# Side-chain swaps in a minibinder against an AraC effector-binding domain

The target was an AraC effector-binding domain-containing protein.

Target sequence: MMSEVTIVELSPQPVLGIRKTGAYREIPVMLNRICEFAFSKNIQITGYPVFLWHETTVEEAQKAEVDENADIEVAFPISEFVENTGDEEIKVYELPGGKMAKVVHEGPYEESILTYEKLFFWITENGKRIAGPVREVYLNDPQEVKPEEILTEIYAPLE

Starting binder: QKRPKFVPYKKNGRWGSASFTYDGEDERELAKEALKALRRLGLSKEEIKELIKELEENGPYYYSPAFNEEFIELLKEELQ

Backbone model:
């Protein structure tokens, strides 16, 4: 199930993240590294991880998954900027704010392709253009709800 | 604040990440919590086999060899 597409304004968000080219199966490693790093440095994570997809069409995302050369970015929101991490992959930076097309996906992530198709179709039909990577953020805890009740916010930044 | 932990899975031809929590140091209990998180996804036997193959090839990159051995053993039991 999916919500209507709406336009919202997001504030800039400080994050601790990794961006790399690779296979989607590497995402758990990336997430575990960020989380363990934040814990070891007493950096307060303030919410669920943010997934950023730099492929701007469903077809390009599917090809990148098959080819294992996706431009993957994952990050955890943090309360405040911290000093340079000293790490080659883990960086502190700010996710940009601005206008976003937003849709909410209800259900398992693997069923989200129709939600993405609705979002991209709405953007085109309304004469909008994507200005950056699509972001995915959980609204509830996947461990604490049934898979069909998982809620994921999907944001496409607009020009 | 709990520390989320993540393991891979493949469902309907797509890789995903399943989350869970475990604050202890017992690798078998960690693996049991990971399996519990995966059971909620309803993976087919073929999808479980694909995960086992991934863990046999790359699993120590996710946590540790001891976790990897325990998790693979538990996943193979799911195929029964």
């Amino acid at each position: 199930m999916m919500s209507e597409v709406t336009i919202v304004e997001l504030s800039p968000q400080p994050v601790l993240g990794i961006r790399k080219t690779g296979a989607y199966r590497e995402i758990p490693v990336m997430l575990n590294r960020i989380c363990e790093f934040a814990f070891s440095k007493n950096i307060q994570i303030t919410g669920y991880p943010v997934f950023l997809w730099h492929e701007t069409t469903v077809e390009e995302a599917q090809k990148a998954e098959v080819d294992e050369n996706a431009d993957i970015e994952v990050a955890f929101p943090i309360s405040e900027f911290v000093e340079n991490t000293g790490d080659e992959e883990i960086k502190v930076y700010e996710l940009p704010g601005g206008k976003m097309a937003k849709v909410v996906h209800e259900g398992p992530y693997e069923e989200s392709i129709l939600t993405y198709e609705k979002l991209f179709f709405w953007i085109t039909e309304n004469g909008k253009r994507i200005a950056g990577p699509v972001r995915e953020v959980y609204l509830n805890d996947p461990q604490e709800v049934k898979p069909e009740e998982i809620l994921t916010e999907i944001y496409a930044p607009l020009e | 604040q709990k520390r989320p932990k993540f393991v891979p899975y493949k469902k309907n031809g797509r890789w995903g990440s399943a989350s869970f929590t475990y604050d202890g140091e017992d690798e078998r209990e960690l693996a049991k919590e990971a399996l519990k998180a995966l059971r909620r996804l309803g993976l087919s036997k073929e999808e479980i086999k694909e995960l086992i193959k991934e863990l046999e090839e790359n699993g120590p990159y996710y946590y540790s060899p001891a976790f990897n051995e325990e998790f693979i053993e538990l996943l193979k039991e799911e195929l029964q």

All structures and binding effects here, however plausible, were computed rather than measured.

## 1. R40D and L41N

The bottom line on R40D with L41N was far poorer predicted binding. In the template, initially the starting binder, Arg40 on helix 1 hydrogen-bonded to the backbone of target Pro142, Gln143 and Val145, while Leu41 had no steady partner. The variant could not be placed reliably. Aspartate is short and cannot donate those bonds, a likely cause, although Asn41 may have contributed.

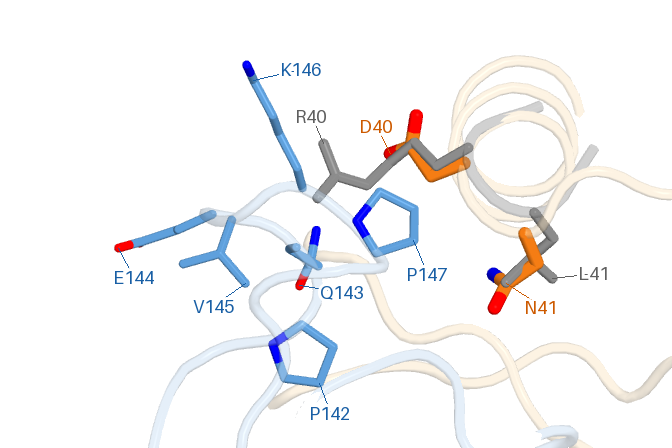
R40D and L41N overlaid on the template's pose near target Pro142 to Pro147, with old side chains gray, new ones orange and target residues blue. Here and below, any dashes link polar atoms that lie close in one sampled model; the text follows the consensus of the predictions, so the two can differ.

## 2. Y22F and L41I

Against the template, the Y22F and L41I variant roughly tied on predicted affinity. Neither binder position, in a loop and helix 1 respectively, engaged the target consistently before or after these conservative swaps. Binder Lys11 lost its salt bridge to target Glu110 at little apparent cost. The template stayed.

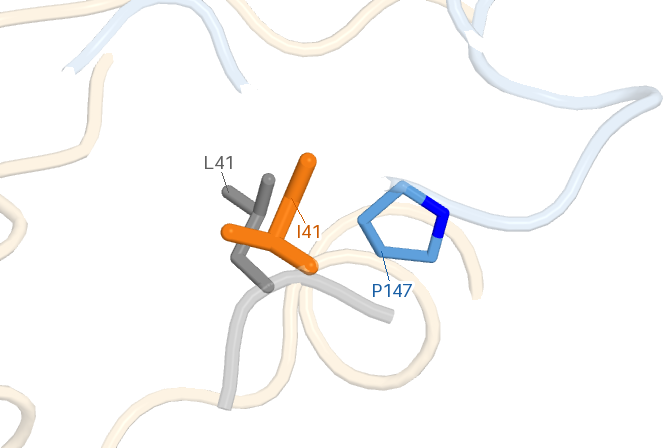
L41I beside target Pro147.

## 3. R40I and L41Y

The R40I and L41Y variant was predicted to bind far less strongly. No convincing complex emerged. Isoleucine has no polar group to replace the hydrogen bonds from binder Arg40 to the target loop, and a bulky tyrosine next door may also have disturbed helix 1.

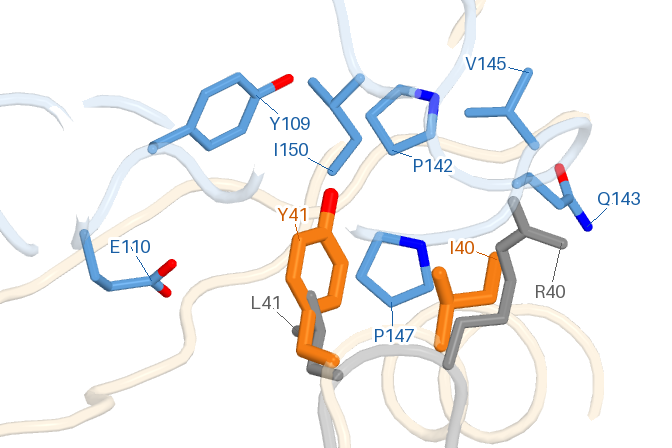
R40I and L41Y with target Tyr109, Pro142, Gln143, Val145 and Pro147.

## 4. V7R and F20R

Together, V7R and F20R seemed to hurt modelled binding badly. Binder Val7 on strand 1 had only grazed target Pro28, as had Phe20 on strand 2 with target Gln143. Such slight contacts did not explain why the variant found no clear binding position. Perhaps these hydrophobic residues supported the binder's own fold, which arginines would do poorly.

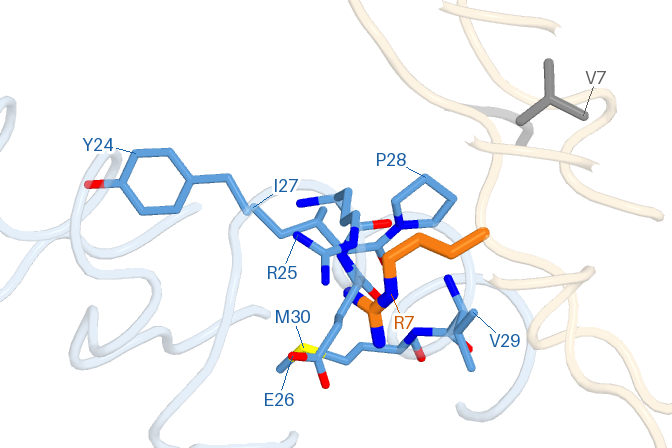
V7R overlaid on the template's pose near target Tyr24 to Met30.

## 5. R14H and Y63E

For R14H with Y63E, the verdict was improved predicted binding, and this became the template. On binder strand 2, His14 still lay against target Glu65, with a hydrogen bond replacing arginine's salt bridge. Binder loop residue 63 gave up its hydrogen bond and packing with target Asn32, and its new negative charge sat near target Glu36. Binder Trp15 also lost a backbone hydrogen bond to Glu65. These mostly looked like losses, so the contacts left the gain unexplained.

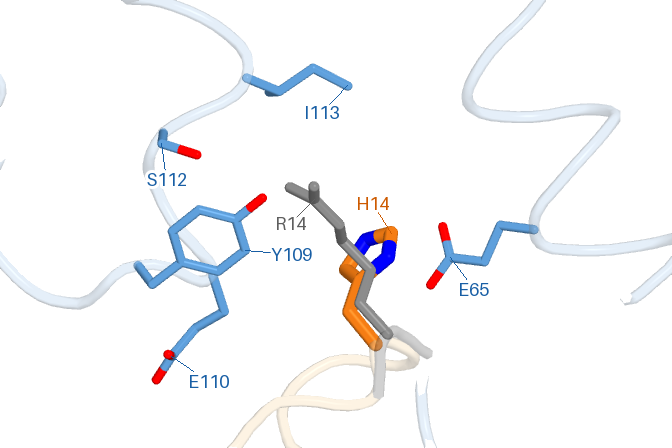
R14H with target Glu65, Glu110 and Ile113.

## 6. G13Y and Y61F

Against the new template, the G13Y and Y61F variant lost heavily on computed affinity. Both swaps were in binder loops, where Gly13 had brushed target Glu65 and Tyr61 had rested on target Val29. The new arrangement was too uncertain to read. Glycine may have allowed a turn that tyrosine would strain, though the missing hydroxyl at 61 could also have mattered.

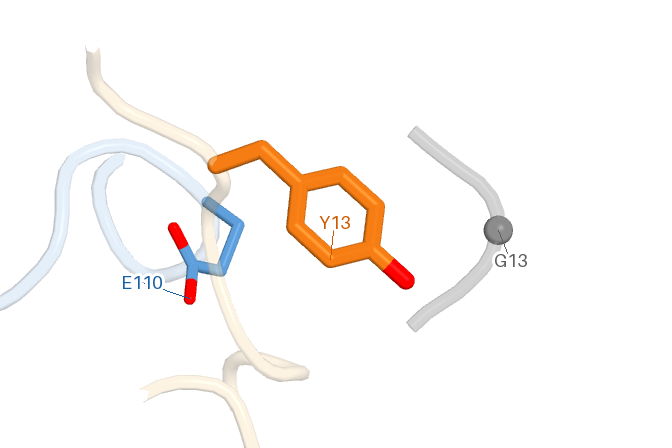
G13Y overlaid on the template's pose, with target Glu110.

## 7. K5A and E63D

The K5A and E63D variant probably bound less strongly, going by the prediction. On binder strand 1, Lys5 had formed a salt bridge with target Glu36, whereas Ala5 merely skimmed target Asn32. Binder Asp63 no longer crowded Glu36 but found no lasting partner. Nearby, binder Tyr61 and Tyr62 gained contacts with Asn32, while Tyr62 let go of target Val29 and the Arg25 backbone. Either the lost bridge or this rearrangement could have been responsible.

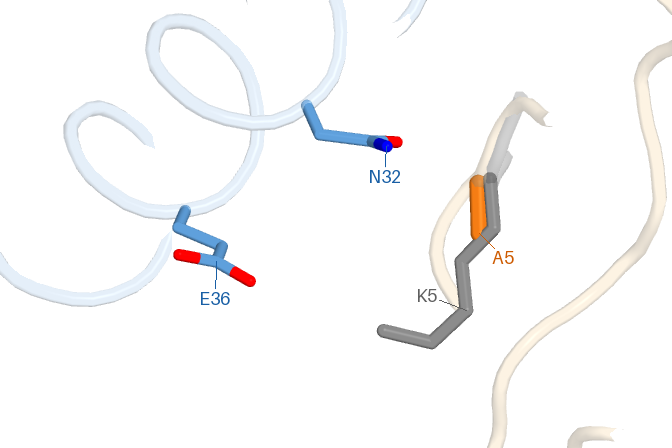
K5A with target Asn32 and Glu36.

## 8. Y9H and K11M

Y9H with K11M appeared very harmful to predicted binding. Both strand 1 residues had held target Glu110, Tyr9 by a hydrogen bond and Lys11 by packing and a salt bridge. The variant had no dependable placement, perhaps because histidine reaches less far and methionine is uncharged. Variant 2 had tolerated losing that bridge, so its loss alone seemed an incomplete explanation.

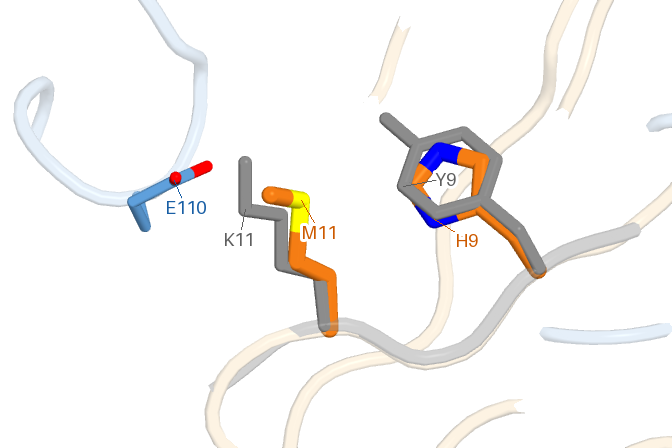
Y9H and K11M with target Glu110.

## 9. P8M and R40L

The upshot of P8M with R40L was much poorer computed binding. Pro8 on binder strand 1 had sat against target Pro28, and binder Arg40 had hydrogen-bonded to the backbone of target Gln143 and Val145. The variant's position was unresolved. Leucine cannot supply those bonds, consistent with the earlier Arg40 swaps, but losing the rigid proline may have added to the damage.

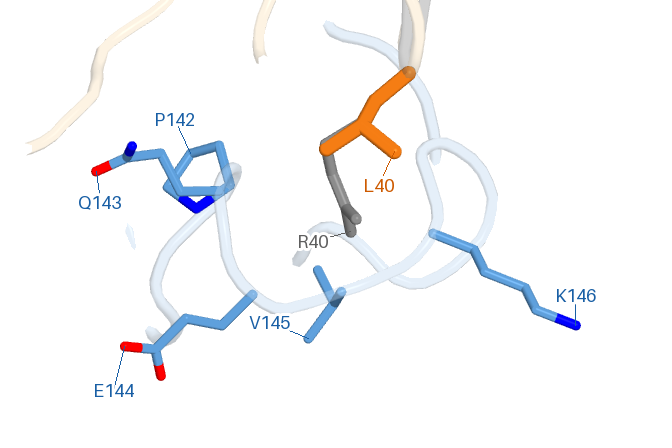
R40L overlaid on the template's pose near target Pro142 to Lys146.

## 10. F6L and N12K

Compared with the template, the F6L and N12K variant fell far behind on predicted affinity. Phe6 on binder strand 1 had nestled among target Pro28, Leu31, Asn32 and Phe76, its backbone hydrogen-bonded to Asn32. Binder loop residue Asn12 had scarcely reached target Glu110. With no trustworthy complex to inspect, the likelier inference was that leucine underfilled the aromatic ring's site.

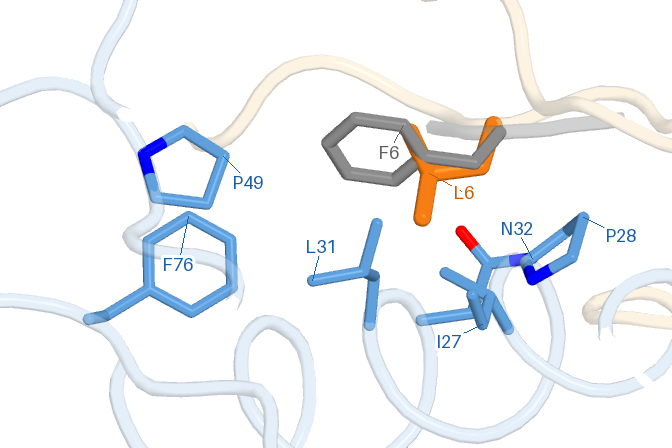
F6L overlaid on the template's pose among target Pro28, Leu31, Asn32 and Phe76.

## 11. F6M and Y62W

The F6M and Y62W variant was computed to bind far more weakly. It had no well-defined docking. Flexible methionine may have been a poor substitute for the flat ring of binder Phe6. However, binder loop residue Tyr62 had covered target Pro28 and Val29 and hydrogen-bonded to the target's Arg25 backbone, and the larger tryptophan might not have fitted there.

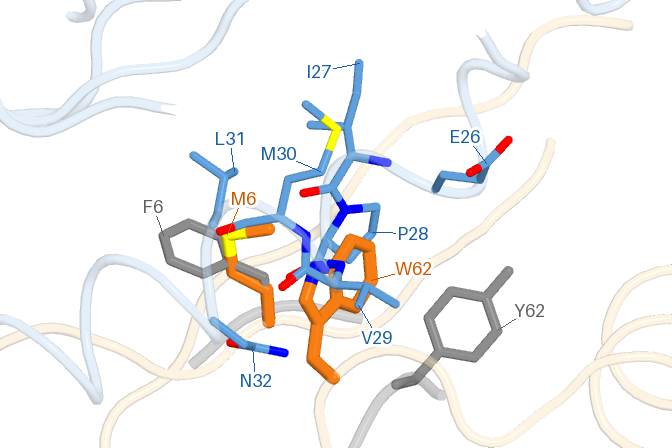
Y62W and F6M overlaid on the template's pose along target Glu26 to Asn32.

## 12. H14F and T21I

H14F with T21I seemed to hurt binding in the prediction. On binder strand 2, Phe14 lost histidine's hydrogen bond and packing with target Glu65 and only brushed target Ile113. Ile21, like the threonine before it, hardly met target Gln143. Binder Trp15 also came off target Tyr24, and binder Arg40 lost its bond to the Gln143 backbone. The acidic Glu65 plausibly preferred a polar neighbor.

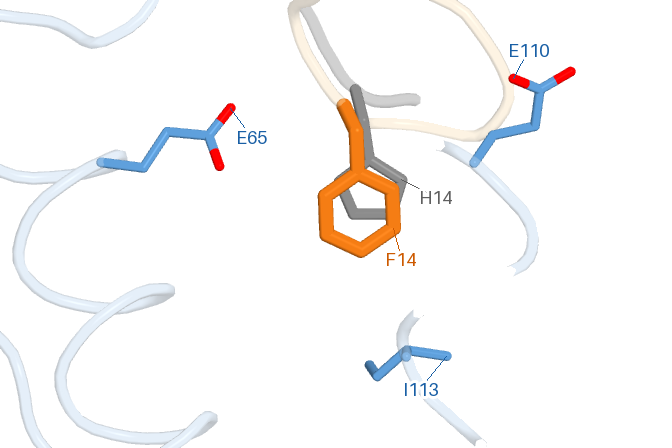
H14F with target Glu65, Glu110 and Ile113.

## 13. F6L and R40V

The bottom line on F6L with R40V was far weaker modelled binding. No reliable binding mode remained. The binder lost both the ring that sat by target Leu31 and Phe76 and the arginine that held the target's Gln143 loop. Smaller aliphatic side chains presumably served neither role.

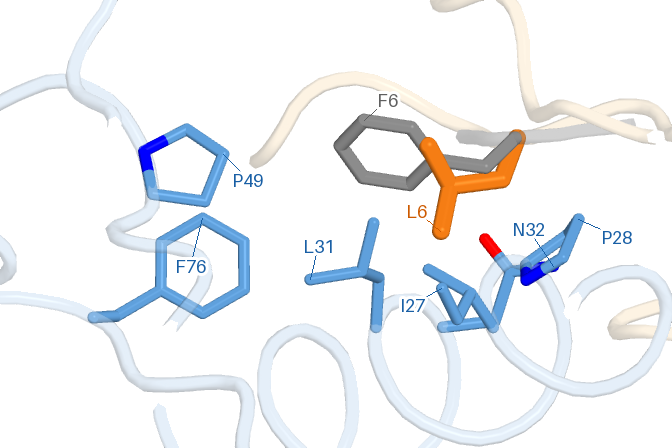
F6L overlaid on the template's pose near target Leu31, Pro49 and Phe76.

## 14. Q1L and Y61W

Against the template, the Q1L and Y61W variant lost by a wide margin on expected affinity. The binder's terminal Gln1 had made only glancing contact with target Gln44 and Ile45, while Tyr61 had leaned on target Val29. The variant's orientation was uncertain. Alongside variant 6, this suggested that position 61 preferred tyrosine to other aromatics, though neither swap was tested alone.

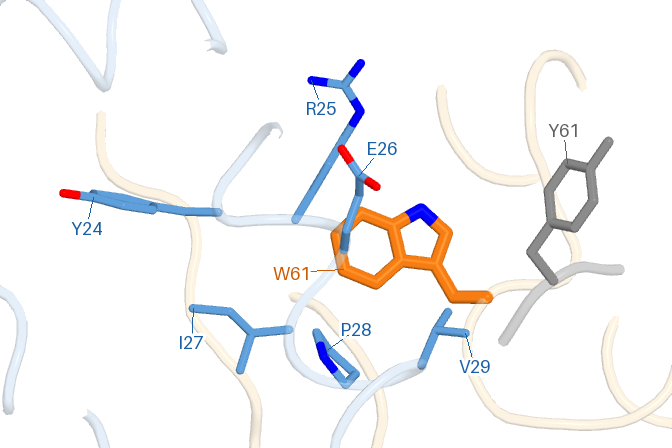
Y61W overlaid on the template's pose near target Tyr24 to Val29.

## 15. P4L and S19L

The P4L and S19L variant was predicted to bind more strongly and became the template. On binder strand 2, Ser19 had made a backbone hydrogen bond to target Gln143, whereas Leu19 settled against target Tyr48, Tyr138 and Gln143. On strand 1, Leu4 traded proline's packing with target Cys35 and Phe39 for light contacts, including target Cys35, Tyr48 and Phe76. Binder Tyr62 lost its bond to the target's Arg25 backbone. Burying Leu19 against aromatic rings seemed the likeliest benefit, but neither swap was isolated.

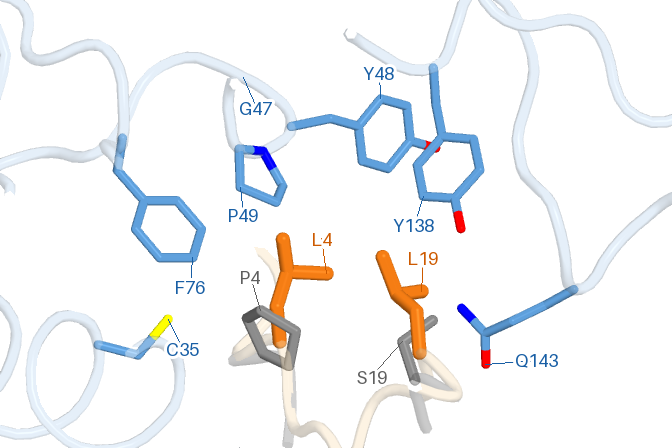
P4L and S19L with target Cys35, Tyr48, Phe76, Tyr138 and Gln143.

## 16. R3F and L19S

R3F with L19S appeared to weaken predicted binding, so the template stood. In the binder's opening loop, Arg3 had lain against target Phe39, but Phe3 made no stable contact. Back as serine, binder residue 19 left the tyrosines and only skimmed target Pro142 and Gln143. Binder Phe6 lost touch with target Pro49, although binder Lys11 gained a salt bridge to target Glu110. This fitted a useful role for Leu19, with R3F possibly sharing the blame.

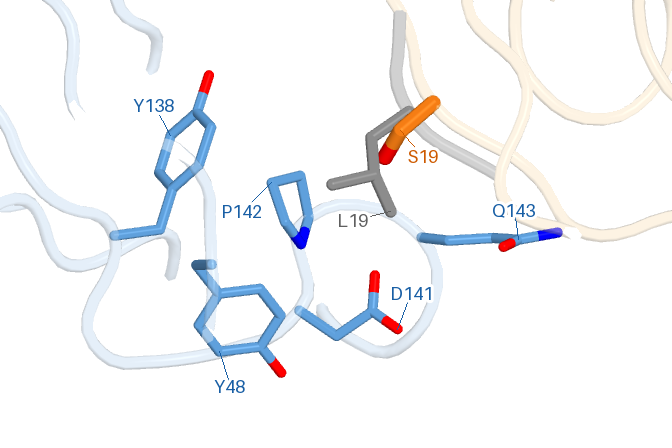
L19S with target Tyr48, Tyr138, Pro142 and Gln143.

## The final design and what the target favored

The best design was variant 15: QKRLKFVPYKKNGHWGSALFTYDGEDERELAKEALKALRRLGLSKEEIKELIKELEENGPYYESPAFNEEFIELLKEELQ

It carried P4L, R14H, S19L and Y63E, had a confidently modelled interface, and was predicted to bind far better than the start.

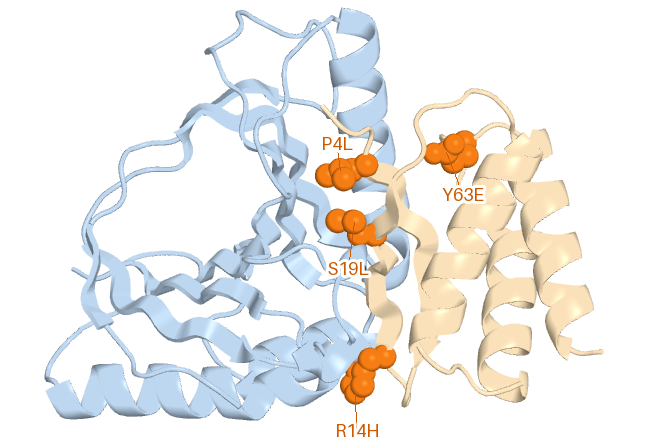
The final complex, with the target pale blue, the binder pale orange and side chains differing from the start as orange spheres.

The predictions favored keeping phenylalanine at binder position 6, against target Pro28, Leu31, Asn32, Pro49 and Phe76, and arginine at 40, donating hydrogen bonds to the target backbone around Gln143. They also favored a hydrophobic leucine at 19 against target Tyr48 and Tyr138, and a polar histidine at 14 beside target Glu65. Around these, binder Pro8 and Ser17 met target Pro28, binder Trp15 and Glu54 held target Arg25, and binder Arg3 lay on target Phe39.

The predictions disfavored variants with aliphatic residues at binder position 6, acidic or aliphatic ones at 40, arginines at 7 and 20, or replacements for Gly13 and the tyrosines at 9, 61 and 62. Because every swap came paired with another, each preference remained an inference.